The target is a thioredoxin family protein from Rhodospirillales.

Target sequence: MRRLAIILALLPCLAAQAAWADELVMFERSGCSWCERWHREVGQAYPNSSESAQAPLRVVSLDRARPGDLKNLGPIRFTPTFVVIACGQEKGRITGYPGAMHFWGLLDSLLERPAAC

Starting binder sequence: GISLREALRMFYIAVKNGGDKAEAVRHYAQDELSEEDRLKFLAVIQEFDRNEEKVKEKLKAEFGDQ

Modelled complex:
């Protein structure tokens, strides 16, 4: 009984170390037609995708002040711009929306990159 | 529609002239290009986003005489 309790106490530490998730940040602006196209073609399916399980989506509008945790990113000059964040750092980005098939391919490539942490 | 070369030339002119029109040109070009040329154009845009000076030099070498 005491030996089993020690093993159970160690499992949460191992799970926590293995559970770091990426984040997919989409920068958009009002009036951006290619942002609207992404929402229609990809955004509706994204919550149910395997990619979203690894990198939950956060939509950020350039029309408002940038959230403080994103202030370390470089400039965002084009919309949409998609940034994959791992361990609080940019792992890579997709500038512009090339259409759904190519977007998924580019995103998968970024998600496969090792994190800096 | 427009050709990839014309899209890149328009983008170069926009960035040479201070860049104010660069996003508007990018949207226009993306609407007018074929899917294949749109992908090539966006690859240049992504490289520009990473290293603006390097891309400006490449575009100047291609279009600076025109």
């Amino acid at each position: 009984m005491r030996r089993l309790a020690i093993i159970l106490a160690l499992l949460p530490c191992l799970a926590a170390q293995a559970a770091w998730a990426d984040e997919l940040v989409m920068f958009e602006r009002s009036g951006c037609s290619w942002c609207e196209r992404w929402h229609r073609e990809v955004g509706q399916a994204y919550p149910n995708s395997s990619e979203s399980a690894q990198a939950p989506l956060r939509v950020v509008s350039l029309d408002r002040a940038r959230p403080g945790d994103l202030k370390n990113l470089g400039p965002i000059r084009f919309t949409p711009t998609f940034v994959v964040i791992a361990c609080g750092q940019e792992k890579g980005r997709i500038t512009g929306y090339p259409g759904a098939m190519h977007f998924w391919g580019l995103l998968d490539s970024l998600l496969e990159r090792p994190a800096a942490c | 529609g427009i050709s990839l070369r014309e899209a890149l030339r328009m983008f170069y002119i926009a960035v040479k002239n201070g860049g104010d029109k660069a996003e508007a040109v990018r949207h226009y070009a993306q609407d007018e290009l074929s899917e294949e040329d749109r992908l090539k154009f966006l690859a240049v845009i992504q490289e520009f986003d990473r290293n603006e000076e390097k891309v400006k030099e490449k575009l100047k070498a291609e279009f600076g005489d025109q």

All structures and binding effects described here are computed predictions, not experimental measurements.

The first step puts asparagine in place of Gln46 and isoleucine in place of Lys58 in the binder, and the result outperforms the start in silico. On helix 3, Gln46 hydrogen-bonds to the backbone of target Arg93, whereas the shorter asparagine bonds to the backbone of target Thr95 and rests against that residue. Position 58, on helix 4, makes no lasting target contact either way. Asn46 is the likelier cause, though neither substitution is tested alone. Both enter the baseline, the best design so far.

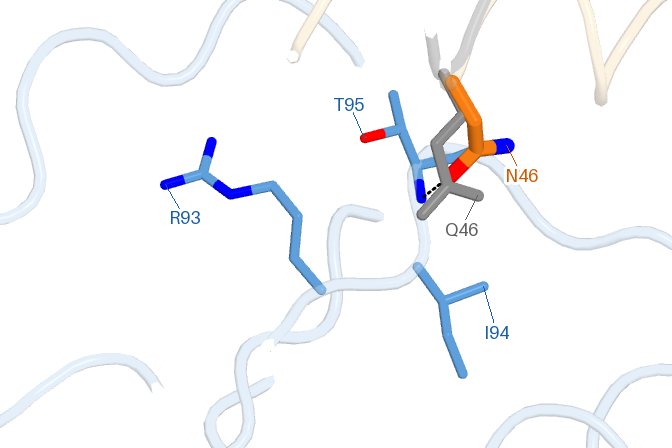
Asparagine (orange) in place of Gln46 (gray), with target Arg93, Ile94 and Thr95 (blue). Dashes in these pictures mark polar contacts in a single prediction; the text follows the consensus of the predictions, so the two can differ.

With glutamate in place of Phe11 on helix 1, the design underperforms the baseline in silico. The phenylalanine lies against target Phe78, a contact glutamate does not keep. Binder Glu23 also trades its hold on target Phe78 and Thr79 for target Arg29 and Arg77. A charged group is probably a poor replacement for ring-to-ring packing, and Phe11 stays.

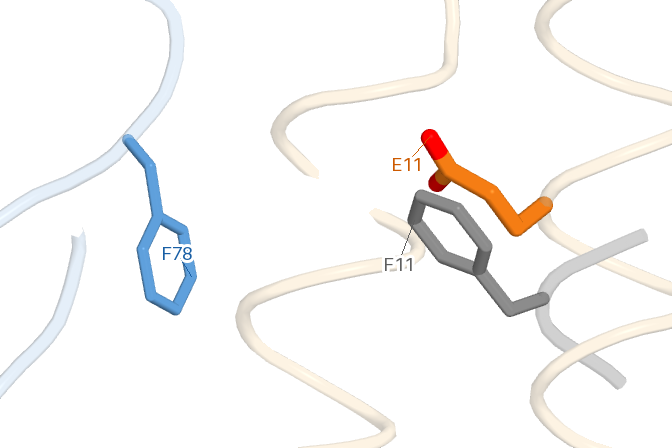
Glutamate in place of Phe11, with target Phe78.

Next come leucine in place of Glu23 and valine in place of Leu39, which together underperform by a wide margin in silico. On helix 2, Leu23 touches target Arg77 and Phe78 but cannot reproduce glutamate's hydrogen bonds to target Thr79. On helix 3, the smaller Val39 keeps target His102 but loses Pro98. The binder shifts, and its Phe11 leaves target Phe78. Either substitution could be responsible, and neither is kept.

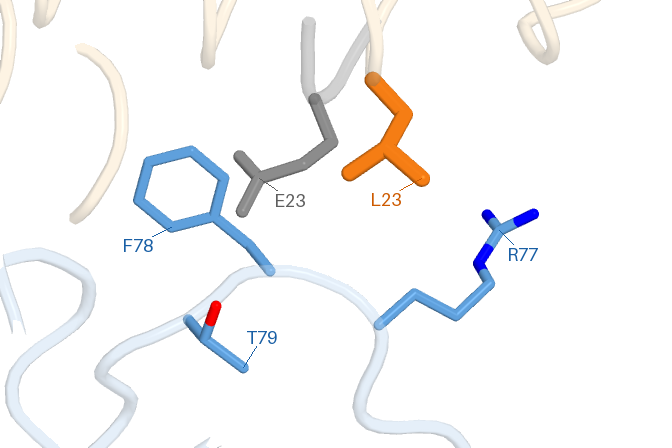
Leucine in place of Glu23, with target Arg77, Phe78 and Thr79.

Aspartate in place of Glu23 greatly outperforms the baseline in silico. It preserves the hydrogen bonds to the backbone and side chain of target Thr79, still touches target Phe78, and adds contact with target Arg77. Being shorter, aspartate may hold the same carboxylate in position with less flexibility to lose on binding. Asp23 joins the baseline.

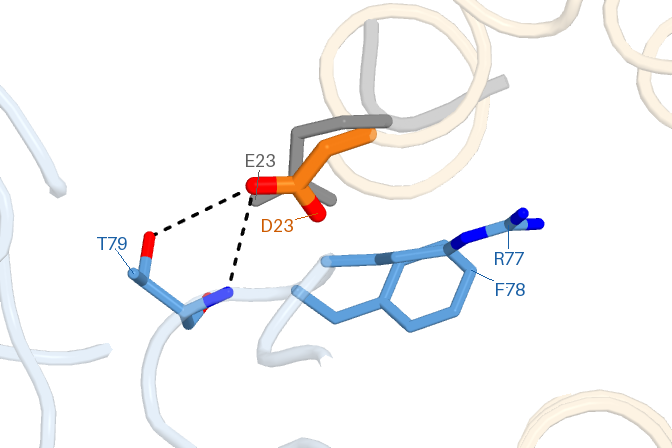
Aspartate in place of Glu23, with target Arg77, Phe78 and Thr79.

The next step, methionine in place of Gln30 on helix 2, underperforms in silico. Both side chains lie against target Trp34, but only glutamine's amide hydrogen-bonds to the backbone of target Tyr97. Binder Phe48 also loses target Arg77. A new contact between binder Leu42 and target Gly96 apparently does not repay these losses, so the baseline stands.

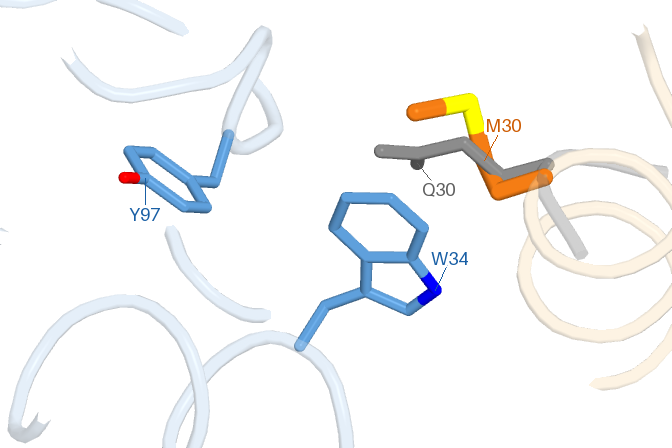
Methionine in place of Gln30, with target Trp34 and Tyr97.

Tyrosine in place of Phe48, on helix 3, roughly matches the baseline in silico. The ring keeps target Phe78 but loses Arg77, while binder Ala22 gains contact with target Phe78. An aromatic ring seems to serve here with or without a hydroxyl, and Phe48 is retained.

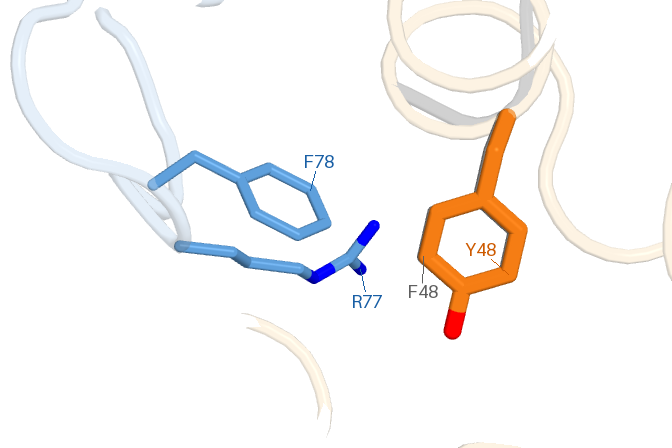
Tyrosine in place of Phe48, with target Arg77 and Phe78.

Combining methionine in place of Gln30 with glutamine in place of Asn46 gives a design that underperforms in silico. Gln46 hydrogen-bonds to the backbones of target Arg93 and Thr95 and to the latter's side chain, while Met30 again lacks the bond to target Tyr97. The added polar contacts do not rescue the methionine design, and the pair is dropped.

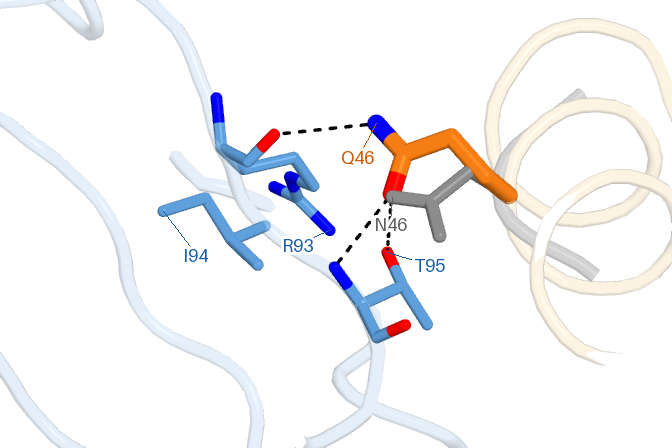
Glutamine in place of Asn46, with target Arg93, Ile94 and Thr95.

With threonine in place of Asn46 and isoleucine in place of Phe48, the binder underperforms heavily in silico. The original residues engage target Thr95, Arg77 and Phe78, but the variant cannot be placed reliably, so there are no new contacts to explain the result. Both replacements branch close to the backbone, which may suit helix 3 poorly.

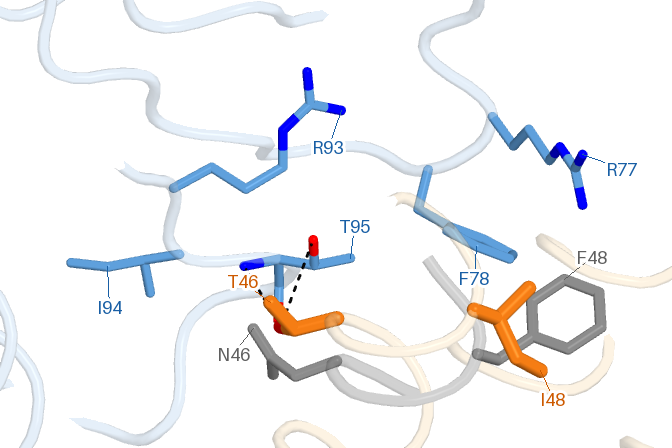
Threonine in place of Asn46 and isoleucine in place of Phe48, with target Arg77, Phe78 and Arg93 to Thr95.

Glutamate in place of Phe11, now with phenylalanine in place of Leu39, underperforms severely in silico. No dependable bound arrangement emerges to show what becomes of the contacts with target Phe78, Pro98 and His102. Glu11 is already unfavorable alone, but the share due to Phe39 is unclear.

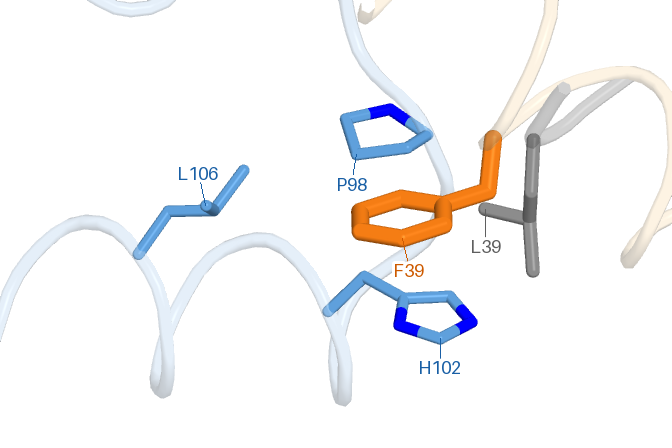
Phenylalanine in place of Leu39, with target Pro98, His102 and Leu106.

Another step puts asparagine in place of Gln30 and alanine in place of Phe48. In silico it greatly underperforms, and its position on the target is uncertain. Asparagine may be too short to reach target Tyr97, and alanine has no ring to offer target Phe78, but these are inferences from chemistry alone.

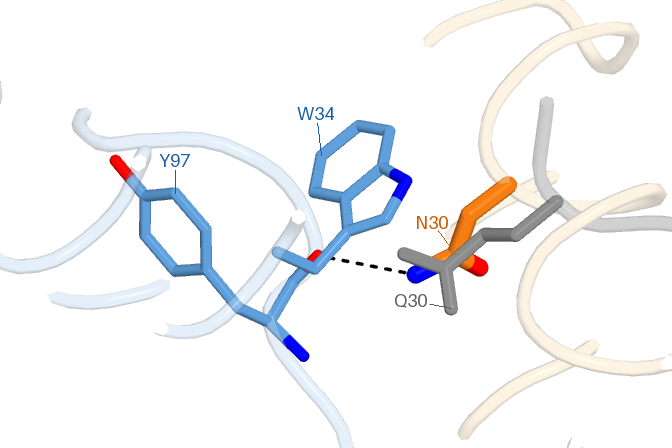
Asparagine in place of Gln30, with target Trp34 and Tyr97.

Isoleucine in place of Arg26 and histidine in place of Gln30, both on helix 2, underperform by a large margin in silico. Ile26 still touches target Phe78 but lacks arginine's bond to the backbone of target Thr79. His30 contacts target Trp34 and Tyr97, hydrogen-bonding to the tryptophan instead of the tyrosine backbone. The new contacts seem insufficient to replace the old, though the two effects cannot be separated.

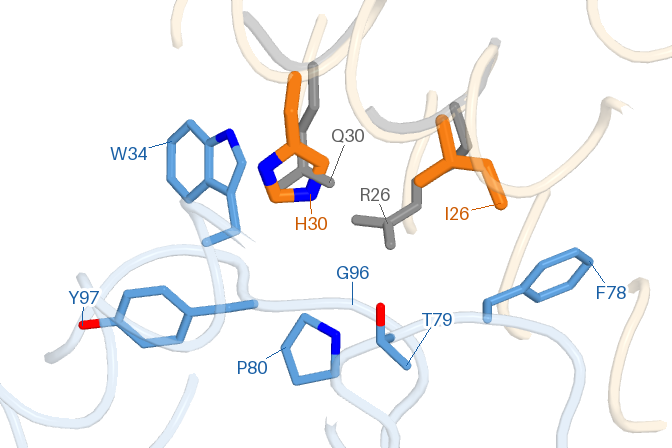
Isoleucine in place of Arg26 and histidine in place of Gln30, with target residues including Trp34, Phe78, Thr79 and Tyr97.

A design with asparagine in place of Arg26 and phenylalanine in place of Asp49 strongly underperforms in silico. Asn26 keeps target Phe78 but loses the bond to target Thr79. On helix 3, Asp49 forms a salt bridge with target Arg93 and a hydrogen bond with target Thr95, and phenylalanine abandons these for target Phe78. Binder Phe48 loses that same ring, suggesting that the two compete for it.

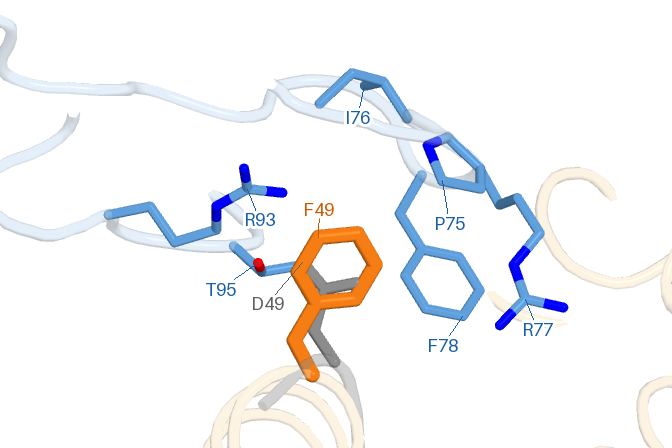
Phenylalanine in place of Asp49, with target residues including Phe78, Arg93 and Thr95.

Pairing asparagine in place of Asp23 with phenylalanine in place of Leu39 underperforms the baseline by far in silico. Asn23 retains target Phe78 but loses target Arg77 and the hydrogen bonds to Thr79. Phe39 keeps target His102 without Pro98. Because asparagine is nearly aspartate's size, the lost bonds hint that position 23 needs the carboxylate itself.

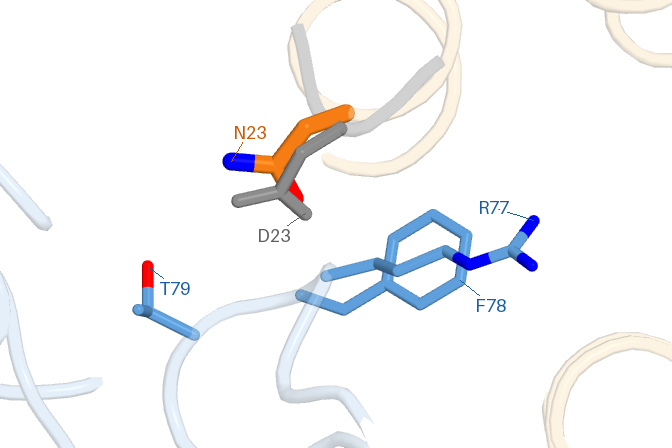
Asparagine in place of Asp23, with target Arg77, Phe78 and Thr79.

With tyrosine in place of Leu39 and lysine in place of Glu52, the design underperforms sharply in silico. Tyr39 touches target His102 but no longer Pro98. On helix 4, lysine turns a salt bridge with target Arg77 into a meeting of positive charges, and binder Phe48 loses that arginine too. Repulsion is a plausible contributor, though it is not tested alone.

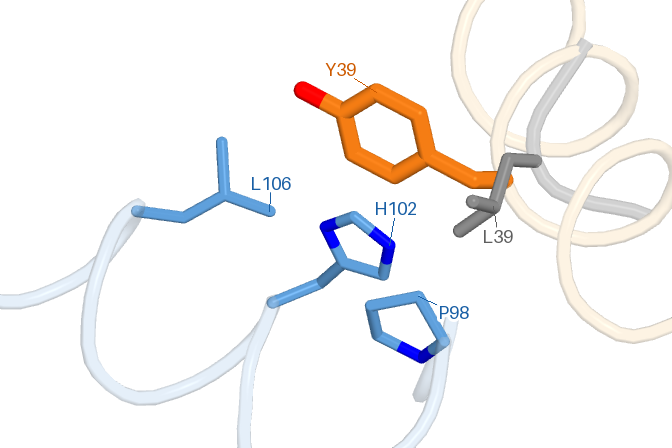
Tyrosine in place of Leu39, with target Pro98, His102 and Leu106.

Glutamate in place of Asp23, alongside phenylalanine in place of Leu39, underperforms in silico. Glu23 keeps the bonds to target Thr79 but loses target Arg77, while Phe39 this time reaches both target Pro98 and His102. Undoing the earlier aspartate gain could account for the decline, so Phe39 need not be harmful in itself. The baseline remains the one set when Asp23 entered.

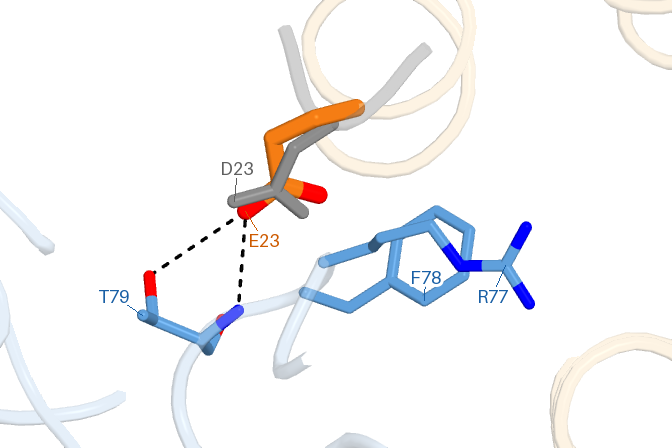
Glutamate in place of Asp23, with target Arg77, Phe78 and Thr79.

Phenylalanine in place of Arg26, together with methionine in place of Gln30, outperforms the baseline in silico. Phe26 gives up the bond to the backbone of target Thr79 but spans target Phe78 and Gly96. Met30 keeps target Trp34 without the bond to Tyr97. Nearby, binder His27 takes over from Asp23 in bonding to the side chain of target Thr79, binder Asp23 gains a salt bridge with target Arg29, and binder Ala22 meets target Phe78. Since Met30 alone underperforms the same baseline, Phe26 makes the difference in this pair, perhaps through broader packing and the rearranged polar contacts. Whether it needs Met30 is untested, and both are kept.

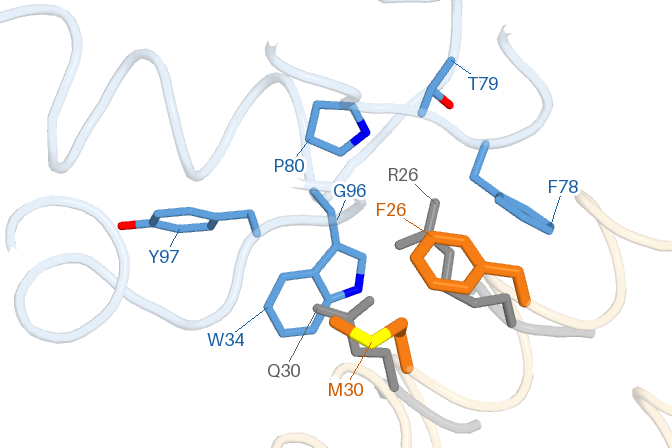
Phenylalanine in place of Arg26 and methionine in place of Gln30, with target residues including Trp34, Phe78, Thr79, Gly96 and Tyr97.

The best design overall carries Asp23, Phe26, Met30, Asn46 and Ile58, and it far outperforms the start in silico, with a confidently predicted interface.

Final binder sequence: GISLREALRMFYIAVKNGGDKADAVFHYAMDELSEEDRLKFLAVINEFDRNEEKVKEILKAEFGDQ

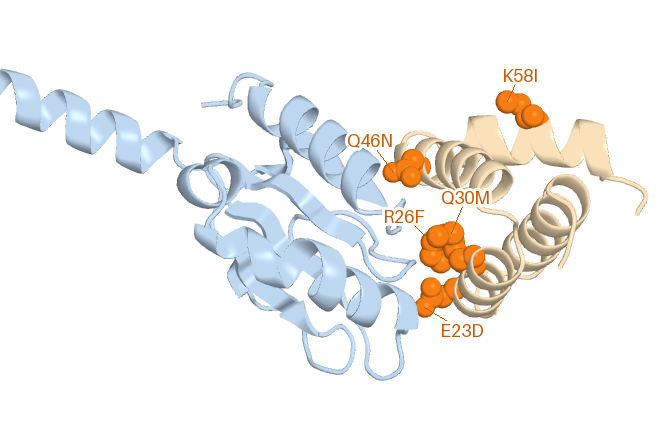
The final complex, with the target pale blue, the binder pale orange and side chains that differ from the start as orange spheres.

The predictions favor a binder that surrounds target Phe78 with nonpolar side chains: phenylalanine at 11 and 26, and phenylalanine or tyrosine at 48, supported by Ala22 and Ile45. Around this cluster they favor short polar groups, with aspartate at 23 facing target Thr79 and Arg29, and asparagine at 46 and aspartate at 49 facing target Thr95. Binder Glu52 complements target Arg77, and binder Leu39 covers target Pro98 and His102. Against target Trp34, position 30 does better as glutamine when the binder has Arg26, while methionine is accommodated alongside Phe26.

The predictions disfavor glutamate at 11. On the less direct evidence of paired substitutions, they also argue against removing the carboxylate at 23 or 49, losing the ring at 48, using isoleucine or asparagine at 26, and placing a positive charge at 52 beside target Arg77.